The starting design is a 92-residue helical minibinder that lies against the flagellum biosynthesis protein FlbT from Rhodospirillales, mainly through its first helix.

Target sequence: MPLKITLAPEEKIIVNGAVLANAGHPATLTVLNQAQILRGKDILTEAEATSPATRIYFVLQCLYLFPDRAEDYRRAAEGFLADYAAAAPSGTAIVATIVEQLTAGHIYQALRAARKLLAHEKEILAHVSDPA

Starting binder: SEEEEEEEEKLKAQIRLILLKLKGKGSPSAKLQPSDRLSALSSGEPFSSESFERLKREREEIEKNFSDEEKKLFEKVMKLMEKILRRRERRR

Predicted structure:
């Protein structure tokens, strides 16, 4: 199915490993074939990966984007996911979903599932200074 | 009560995730490192008075290479552990 993508000025998109940036006015693209796409809002920089869940997301992103080093990234992701589940058992179901997708070779779906882990971590840590 | 136990589990998860954040710069050496001192707690070691006292004794060494931001996070860990222990004392 054709996918329409609207890019804001300066918005980045990764298409099959190539990084494109919209240098001008808002533009709409139609993707006519199958392609691996990661939009700028879904791209996490290494500097932003400062927490357990964001580190998981970053490594899964690397696994998706850089197949030449897939074994290293997969091993790191599995270690970080185990650490997360041990630290925060309420997130075990989310971790299990990510692991299931990784085992099935569905890297993009694993990355999408990891967005739920980001939200889970944010919820837990949102009340760090809460006295109650 | 169920509400008190749920709150304690949330506090534990907060502590463990912060510790995991602080551990996040892995050491290539297997020697005892500040991150190794934190690993048991981040991976599910029961929070006890003994664990809290150990962290107090070791705090200076654990924080040796921490930035000011990381020291603030560790202080939050210490306060959250104390809160758990005080809540347990109140229930006894």
């Amino acid at each position: 199915m054709p996918l329409k993508i609207t890019l804001a000025p300066e918005e980045k998109i990764i298409v099959n490993g190539a990084v494109l940036a919209n240098a001008g006015h808002p533009a709409t693209l139609t993707v006519l074939n199958q392609a691996q796409i990661l939009r700028g809002k879904d791209i996490l920089t290494e500097a932003e990966a400062t927490s357990p869940a964001t580190r998981i997301y970053f490594v899964l992103q690397c696994l998706y984007l850089f197949p030449d080093r897939a074994e290293d990234y997969r091993r790191a992701a599995e270690g970080f996911l185990a650490d997360y589940a041990a630290a925060a058992p309420s997130g075990t179901a989310i971790v299990a979903t990510i692991v299931e997708q990784l085992t099935a070779g569905h890297i993009y779906q694993a990355l999408r599932a990891a967005r739920k882990l980001l939200a889970h971590e944010k919820e837990i840590l949102a009340h760090v200074s809460d006295p109650a | 009560s169920e509400e008190e136990e749920e709150e304690e589990e949330k506090l534990k998860a907060q502590i463990r995730l912060i510790l995991l954040k602080l551990k996040g710069k892995g050491s290539p050496s297997a020697k005892l490192q500040p991150s190794d001192r934190l690993s048991a707690l981040s991976s599910g070691e029961p929070f006890s008075s003994e664990s809290f006292e150990r962290l107090k004794r070791e705090r200076e060494e654990i924080e040796k290479n921490f930035s000011d931001e990381e020291k603030k996070l560790f202080e939050k860990v210490m306060k959250l552990m104390e809160k758990i222990l005080r809540r347990r004392e109140r229930r006894r």

On helix 1, the binder's L17 sits among the target's P52, Y84, A88 and I124, flanked by A13 against A88 and I124 and by L20 against P52 and D83. The binder's Q14, R16 and K21 hydrogen-bond to the target backbone at I124, A87 and T50, respectively, and its K10 bonds to H127. Its I18, along with K76 on helix 4, meets the target's V128. All structures and changes in binding described here are computed predictions, unconfirmed by experiment. Mutations always refer to the binder, and each round is compared with the baseline, the best design up to that point.

Round 1 tries R16->G, and predicted affinity is essentially unchanged. The arginine rests on the target's A87 and bonds to its backbone, whereas glycine only grazes it. That contact appears dispensable, and the starting design remains the baseline.

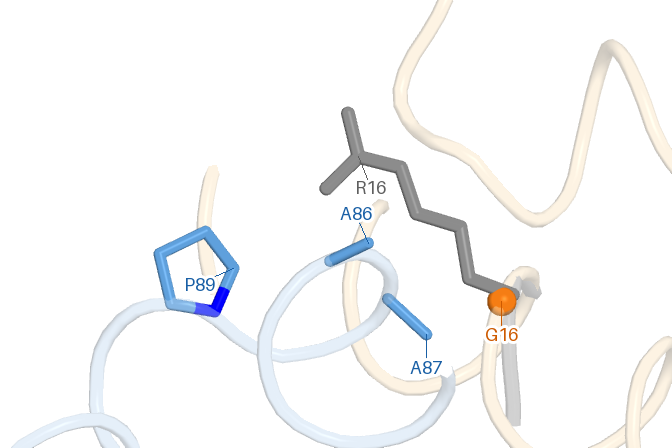
R16->G beside the target's A86, A87 and P89, with the old side chain in gray, the new one in orange and target residues in blue. Dashes in these pictures mark polar contacts in a single prediction; a bond that most other predictions lack is treated as absent in the text.

Round 2, A13->F + R16->E + L17->F + K76->I, gives a large predicted loss. The binder cannot be placed reliably, so its new contacts are unknown. Two aromatic rings may crowd the target's A88 and I124, where alanine and leucine fit, but no single mutation can be blamed.

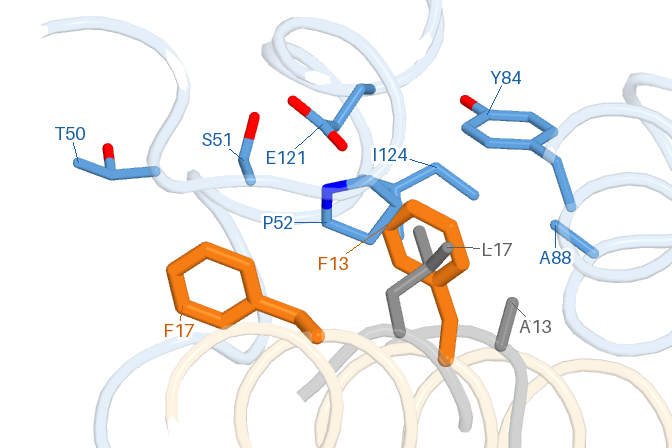
L17->F and A13->F with the target's P52, Y84, A88 and I124.

In round 3, R16->I + I18->L + L20->F + K83->R is expected to hurt badly. F20 keeps the leucine's partners and adds the target's A87, while the binder's K25 gains a salt bridge to the target's D83. However, I16 lacks the arginine's hydrogen bond and L17 loses the target's A88. The larger ring may lever the helix out of its seat.

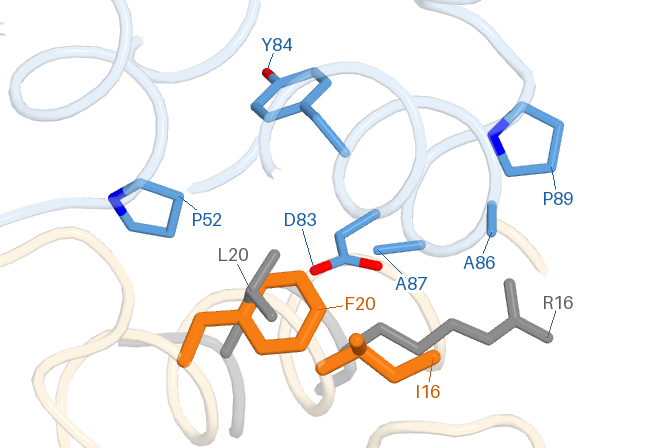
L20->F and R16->I with the target's P52, D83 and A87.

With A13->V + R16->S + L80->A + K83->R in round 4, predicted affinity decreases. V13 retains the target's A88 and I124, but A80 gives up a faint contact with V128. The binder's L17 also leaves P52, its K76 leaves V128, and its K10 loses the bond to H127, suggesting a slightly disturbed fit across the site.

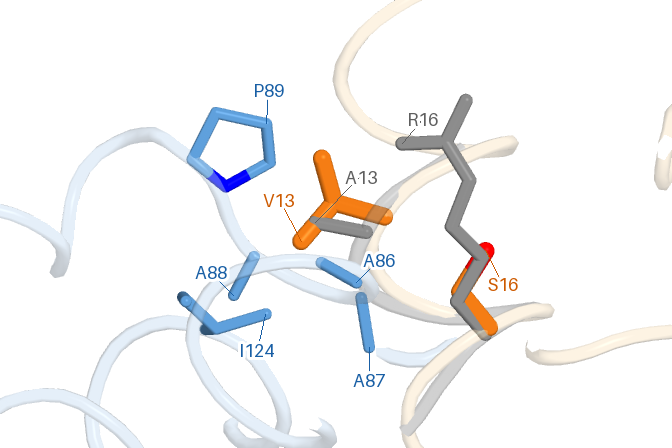
A13->V and R16->S near the target's A87, A88 and I124.

Round 5 tests A13->G alone, for a predicted loss. Without the methyl group, the position no longer presses against the target's A88 and I124, and the binder's L17 again loses P52. Glycine probably leaves a gap and makes the helix less stable, a cost that is not apparent at position 16.

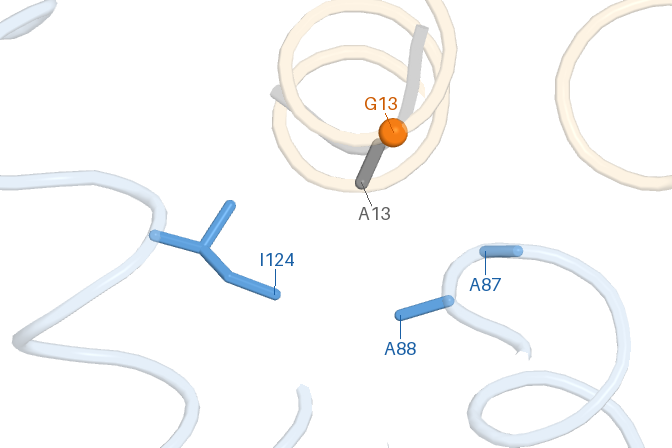
A13->G facing the target's A87, A88 and I124.

Round 6 makes the single mutation K76->I, and predicted affinity increases. Both side chains touch the target's V128, but isoleucine offers a branched, uncharged surface that plausibly suits valine better. The backbone of the binder's G24 gains a hydrogen bond to the target's R55, while K10 loses its bond to H127. I76 is carried into the baseline.

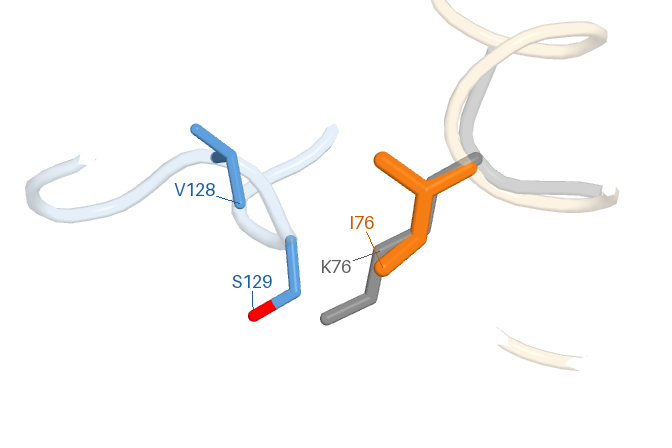
K76->I beside the target's V128 and S129.

Round 7 brings R16->I + L20->N + K25->Y + G26->Q and a large predicted loss. In this baseline, L20 covers the target's P52, D83 and A87. Asparagine keeps only the main-chain bond to R55, and the loop residues Y25 and Q26 offer little in return. The binder's L17 also loses A88 and its G24 loses R55. Reduced nonpolar packing is a likely contributor.

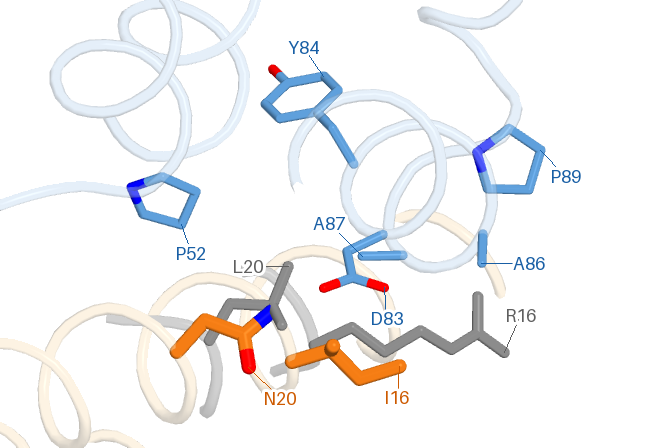
L20->N and R16->I with the target's P52, D83 and A87.

For L20->S + K21->D + K25->F + R86->K in round 8, predicted affinity falls sharply, and no dependable bound arrangement emerges. Serine is too small to cover the target's P52 as leucine does, and aspartate cannot reproduce the lysine's bond to the T50 backbone carbonyl. Either could matter.

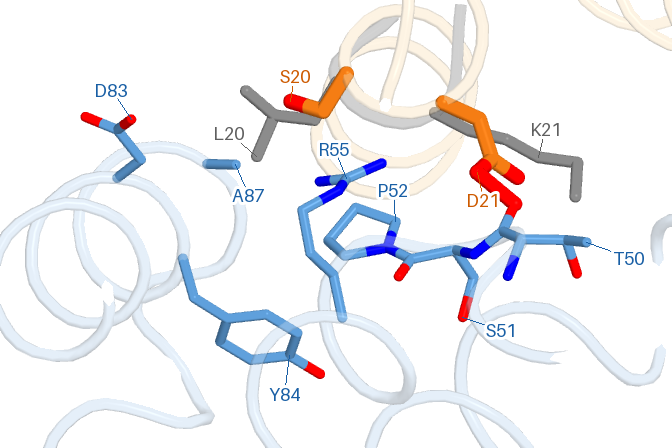
K21->D and L20->S near the target's T50, P52, R55 and D83.

Round 9, I18->W, is expected to hurt. The baseline's isoleucine only brushes the target's L125 and V128, while tryptophan lies against both, and the binder's Q14 adds a bond to the backbone of H127. The contacts do not explain the result, but they show that touching more of the target need not help.

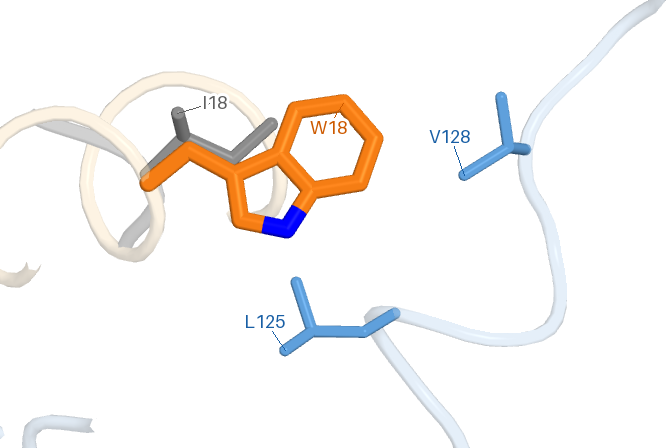
I18->W against the target's L125 and V128.

Round 10 combines L17->V + G26->A + P28->M + L32->F, and the predicted loss is large. The binder shifts, and V17 holds none of the leucine's partners on the target: P52, Y84, A88, I124 and L125. M28 also loses the proline's contact with the target's F58. Valine may be too short to anchor the helix, though the loop mutations could contribute.

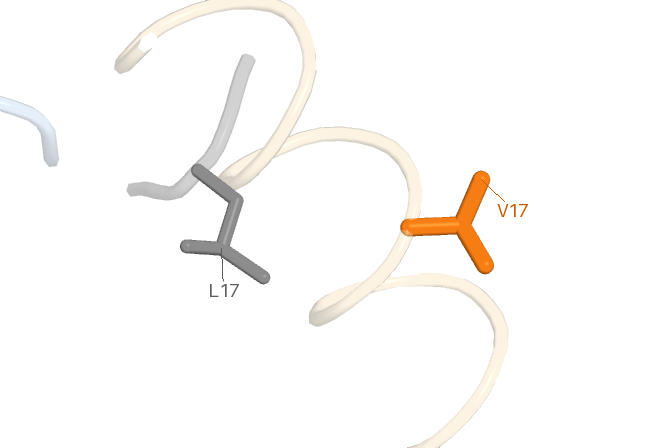
L17->V, with the old binder laid onto the new pose and no target residue close enough to draw.

In round 11, R16->K + L20->I + K21->F + S51->R lowers predicted affinity steeply. F21 lies along the target's T50, S51 and P52, but the hydrogen bonds from positions 16, 20 and 21 all disappear, including both main-chain links to the target's R55. I20 also loses A87, and the binder's R51 finds no partner. The added aromatic contact seems poor compensation.

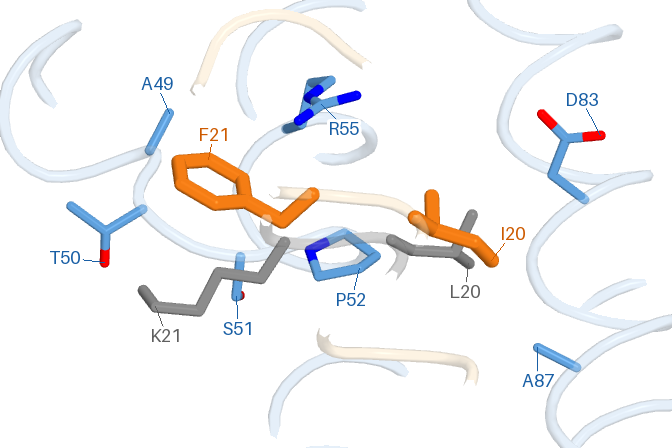
L20->I and K21->F with the target's T50, S51, P52, R55 and D83.

Round 12 tries A13->Q + L17->Y + L20->I + L32->T, which is expected to hurt severely. The complex is too uncertain to read. As in round 2, an aromatic replaces L17, consistent with limited room between the target's P52, Y84 and I124, although both of its neighbors on that helix face change too.

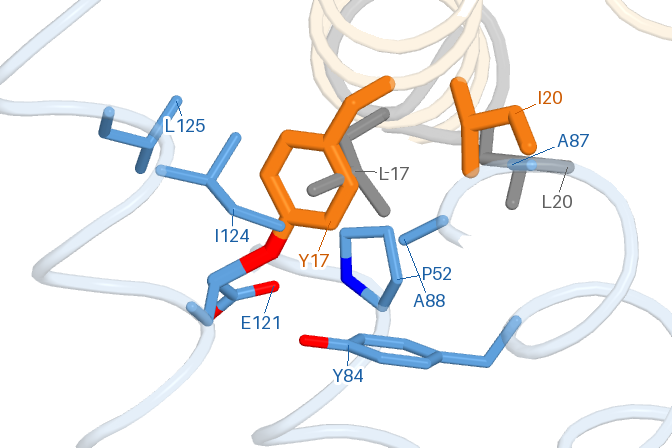
L17->Y and L20->I among the target's P52, Y84, A88 and I124.

A large predicted loss follows Q14->M + L20->Y + K21->Y + K83->V in round 13. Here too the binder's placement is unreliable. Methionine cannot make the glutamine's bond to the target's I124 backbone, and adjacent tyrosines may be too bulky for the surface around P52.

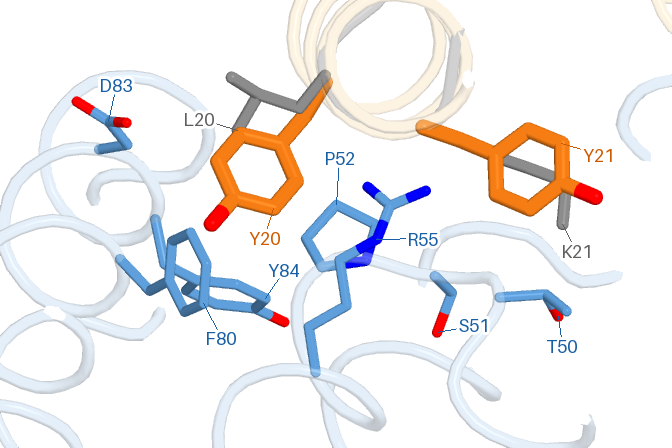
L20->Y and K21->Y laid onto the earlier design's pose, near the target's T50, P52, R55 and D83.

Round 14 introduces K10->R + A13->E + K21->M + L32->V, for a predicted gain. E13 keeps the alanine's contacts with the target's A88 and I124, adds P89, and hydrogen-bonds to both the backbone and side chain of S90, a good match for a carboxylate. M21 trades the bond to T50 for nonpolar contact with the target's S51, P52 and L125, while preserving the main-chain link to R55. The binder's L17 gives up L125. R10 and V32 have no lasting partners, so E13 and M21 are the likelier contributors, though neither is tested alone. All four join the baseline.

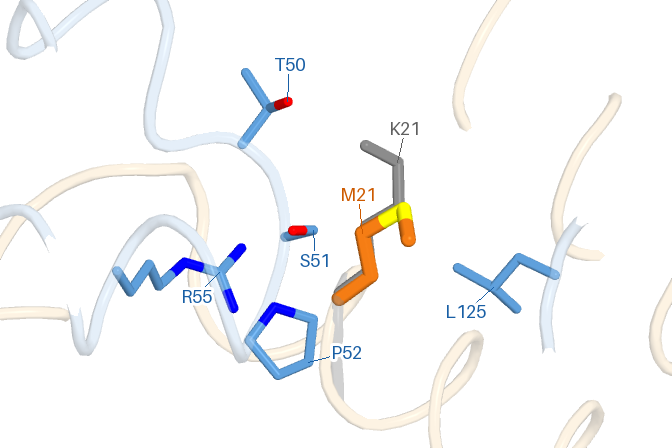
K21->M with the target's T50, S51, P52, R55 and L125.

With L80->V in round 15, predicted affinity decreases. The leucine on helix 4 only skims the target's V128, and valine loses even that, although the binder's K83 gains a bond to the backbone of the target's A132. So faint a contact hardly explains the outcome; leucine may also support the binder's own helical packing.

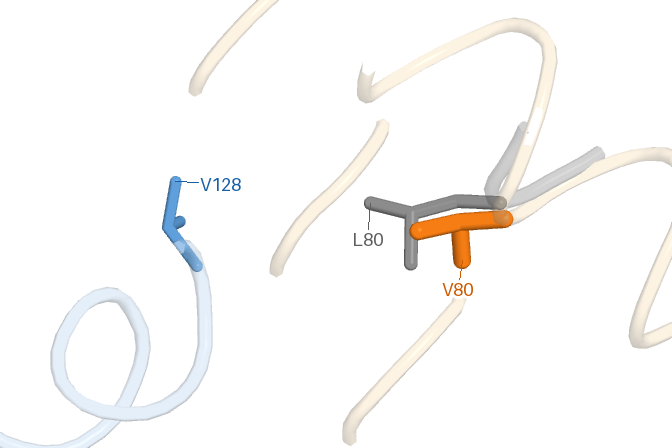
L80->V near the target's V128.

Round 16, L20->I + M21->H + L80->Y + K83->S, produces a large predicted loss. H21 restores a bond to the target's T50 backbone but gives up the methionine's packing, and positions 20 and 21 both lose their links to R55. Y80 reaches the target's S129 and P131, while S83 drops the lysine's bond to the D130 backbone. Contacts at the edge apparently cannot replace those at the end of helix 1.

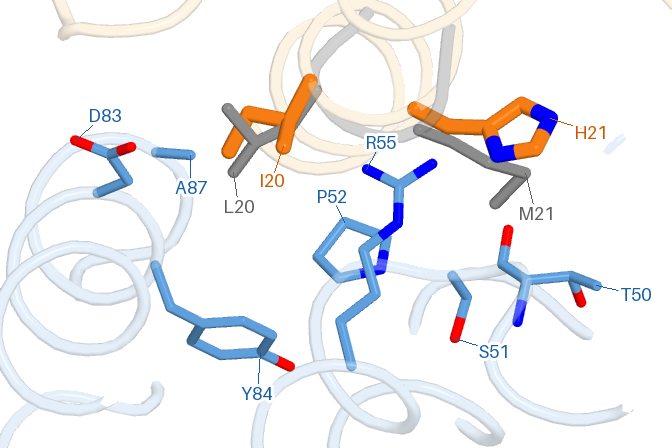
L20->I and M21->H with the target's T50, P52, R55 and D83.

Round 17 tests E13->R + I18->Q + L20->V + K25->R, and predicted affinity drops markedly. R13 loses the glutamate's bonds to the target's S90 and merely grazes I124. V20 keeps only P52, and the main-chain bonds from positions 20 and 21 to R55 vanish. The binder's Q14, L17 and Q18 now meet the target's L125, but this seems not to offset weakening both ends of the contact face.

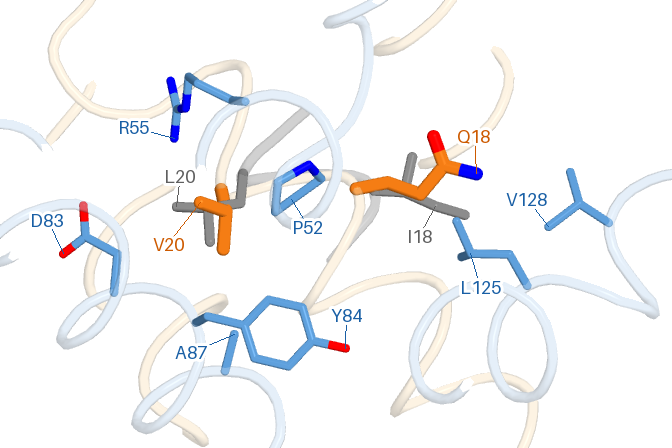
L20->V and I18->Q with the target's P52, R55, D83 and L125.

In round 18, E13->W + L20->M + M21->R + G26->T is expected to hurt greatly, and no trustworthy complex results. Tryptophan cannot mimic the carboxylate at the target's S90, and arginine would bring a positive charge near the target's R55. These explanations remain untested individually.

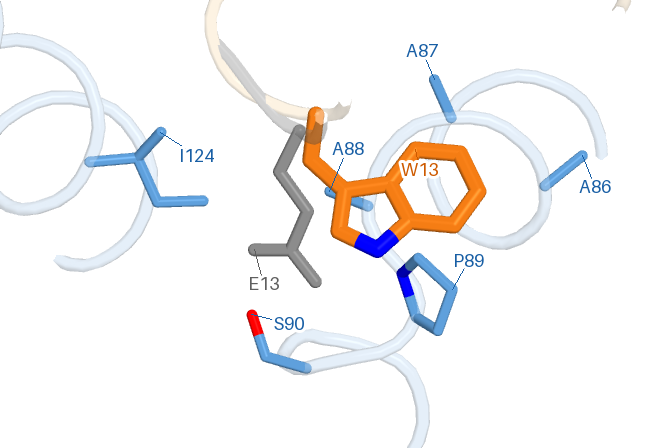
E13->W near the target's A88, P89, S90 and I124.

Round 19 applies Q33->T + R37->I + S42->I + K72->R, and predicted affinity increases. On helix 2, the serine's glancing contact with the target's A86 and A87 becomes firm contact between I42 and A86, a natural nonpolar pairing. The other three positions have no consistent target partner before or after. I42 is the visible explanation, but indirect effects cannot be excluded, and all four mutations are kept.

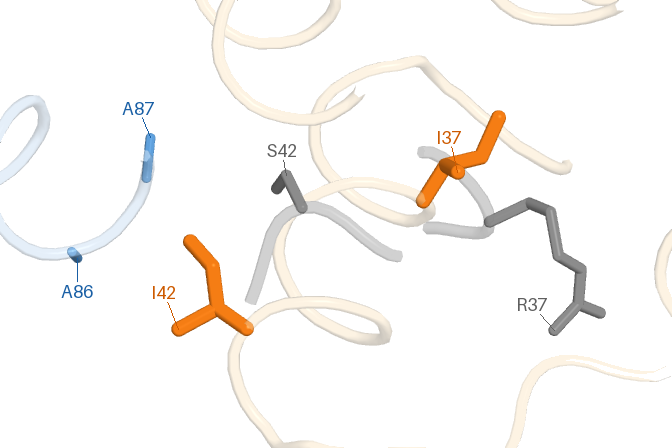
S42->I and R37->I, with the old binder laid onto the new pose and the target's A86 and A87 drawn.

The round 19 design is the best overall, with a large predicted gain over the start and a confidently modelled interface. It carries K10->R + A13->E + K21->M + L32->V + Q33->T + R37->I + S42->I + K72->R + K76->I.

Final binder: SEEEEEEEERLKEQIRLILLMLKGKGSPSAKVTPSDILSALISGEPFSSESFERLKREREEIEKNFSDEEKRLFEIVMKLMEKILRRRERRR

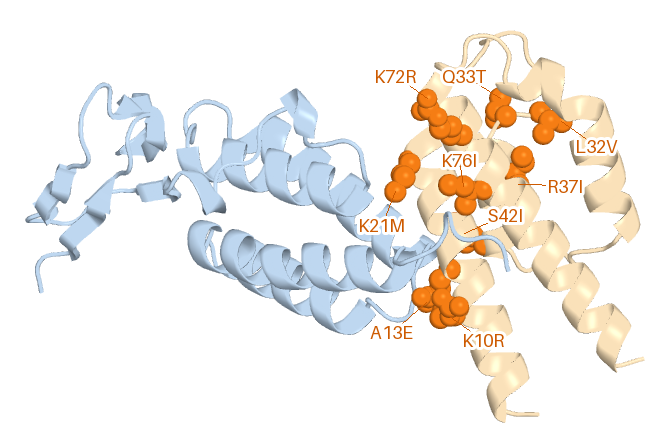
The final complex, with the target in pale blue, the binder in pale orange and the side chains that differ from the start as orange spheres.

The predictions favor a helix that presents moderately sized, nonaromatic side chains to FlbT's largely nonpolar patch. The binder's L17 belongs among the target's P52, Y84, A88 and I124, and its L20 against P52 and D83. Every variant replacing either leucine fares much worse, though always alongside other mutations. Glutamate at binder position 13 suits the target's S90 loop, and methionine at 21 covers the target's S51 and P52 while the main chain at 20 and 21 bonds to R55. The binder's Q14 holds the target's I124 backbone, and in the final model its K23 forms a salt bridge with the target's D83.

Around that core, the predictions favor isoleucine at binder position 76 against the target's V128, the only gain isolated to one mutation, and more tentatively at 42 against A86. Position 16 tolerates losing its side chain. They argue against glycine at 13, tryptophan at 18 and valine at 80, each tested alone, and, less directly, against aromatic rings at 13, 17, 20 and 21 or anything that breaks the links to the target's R55.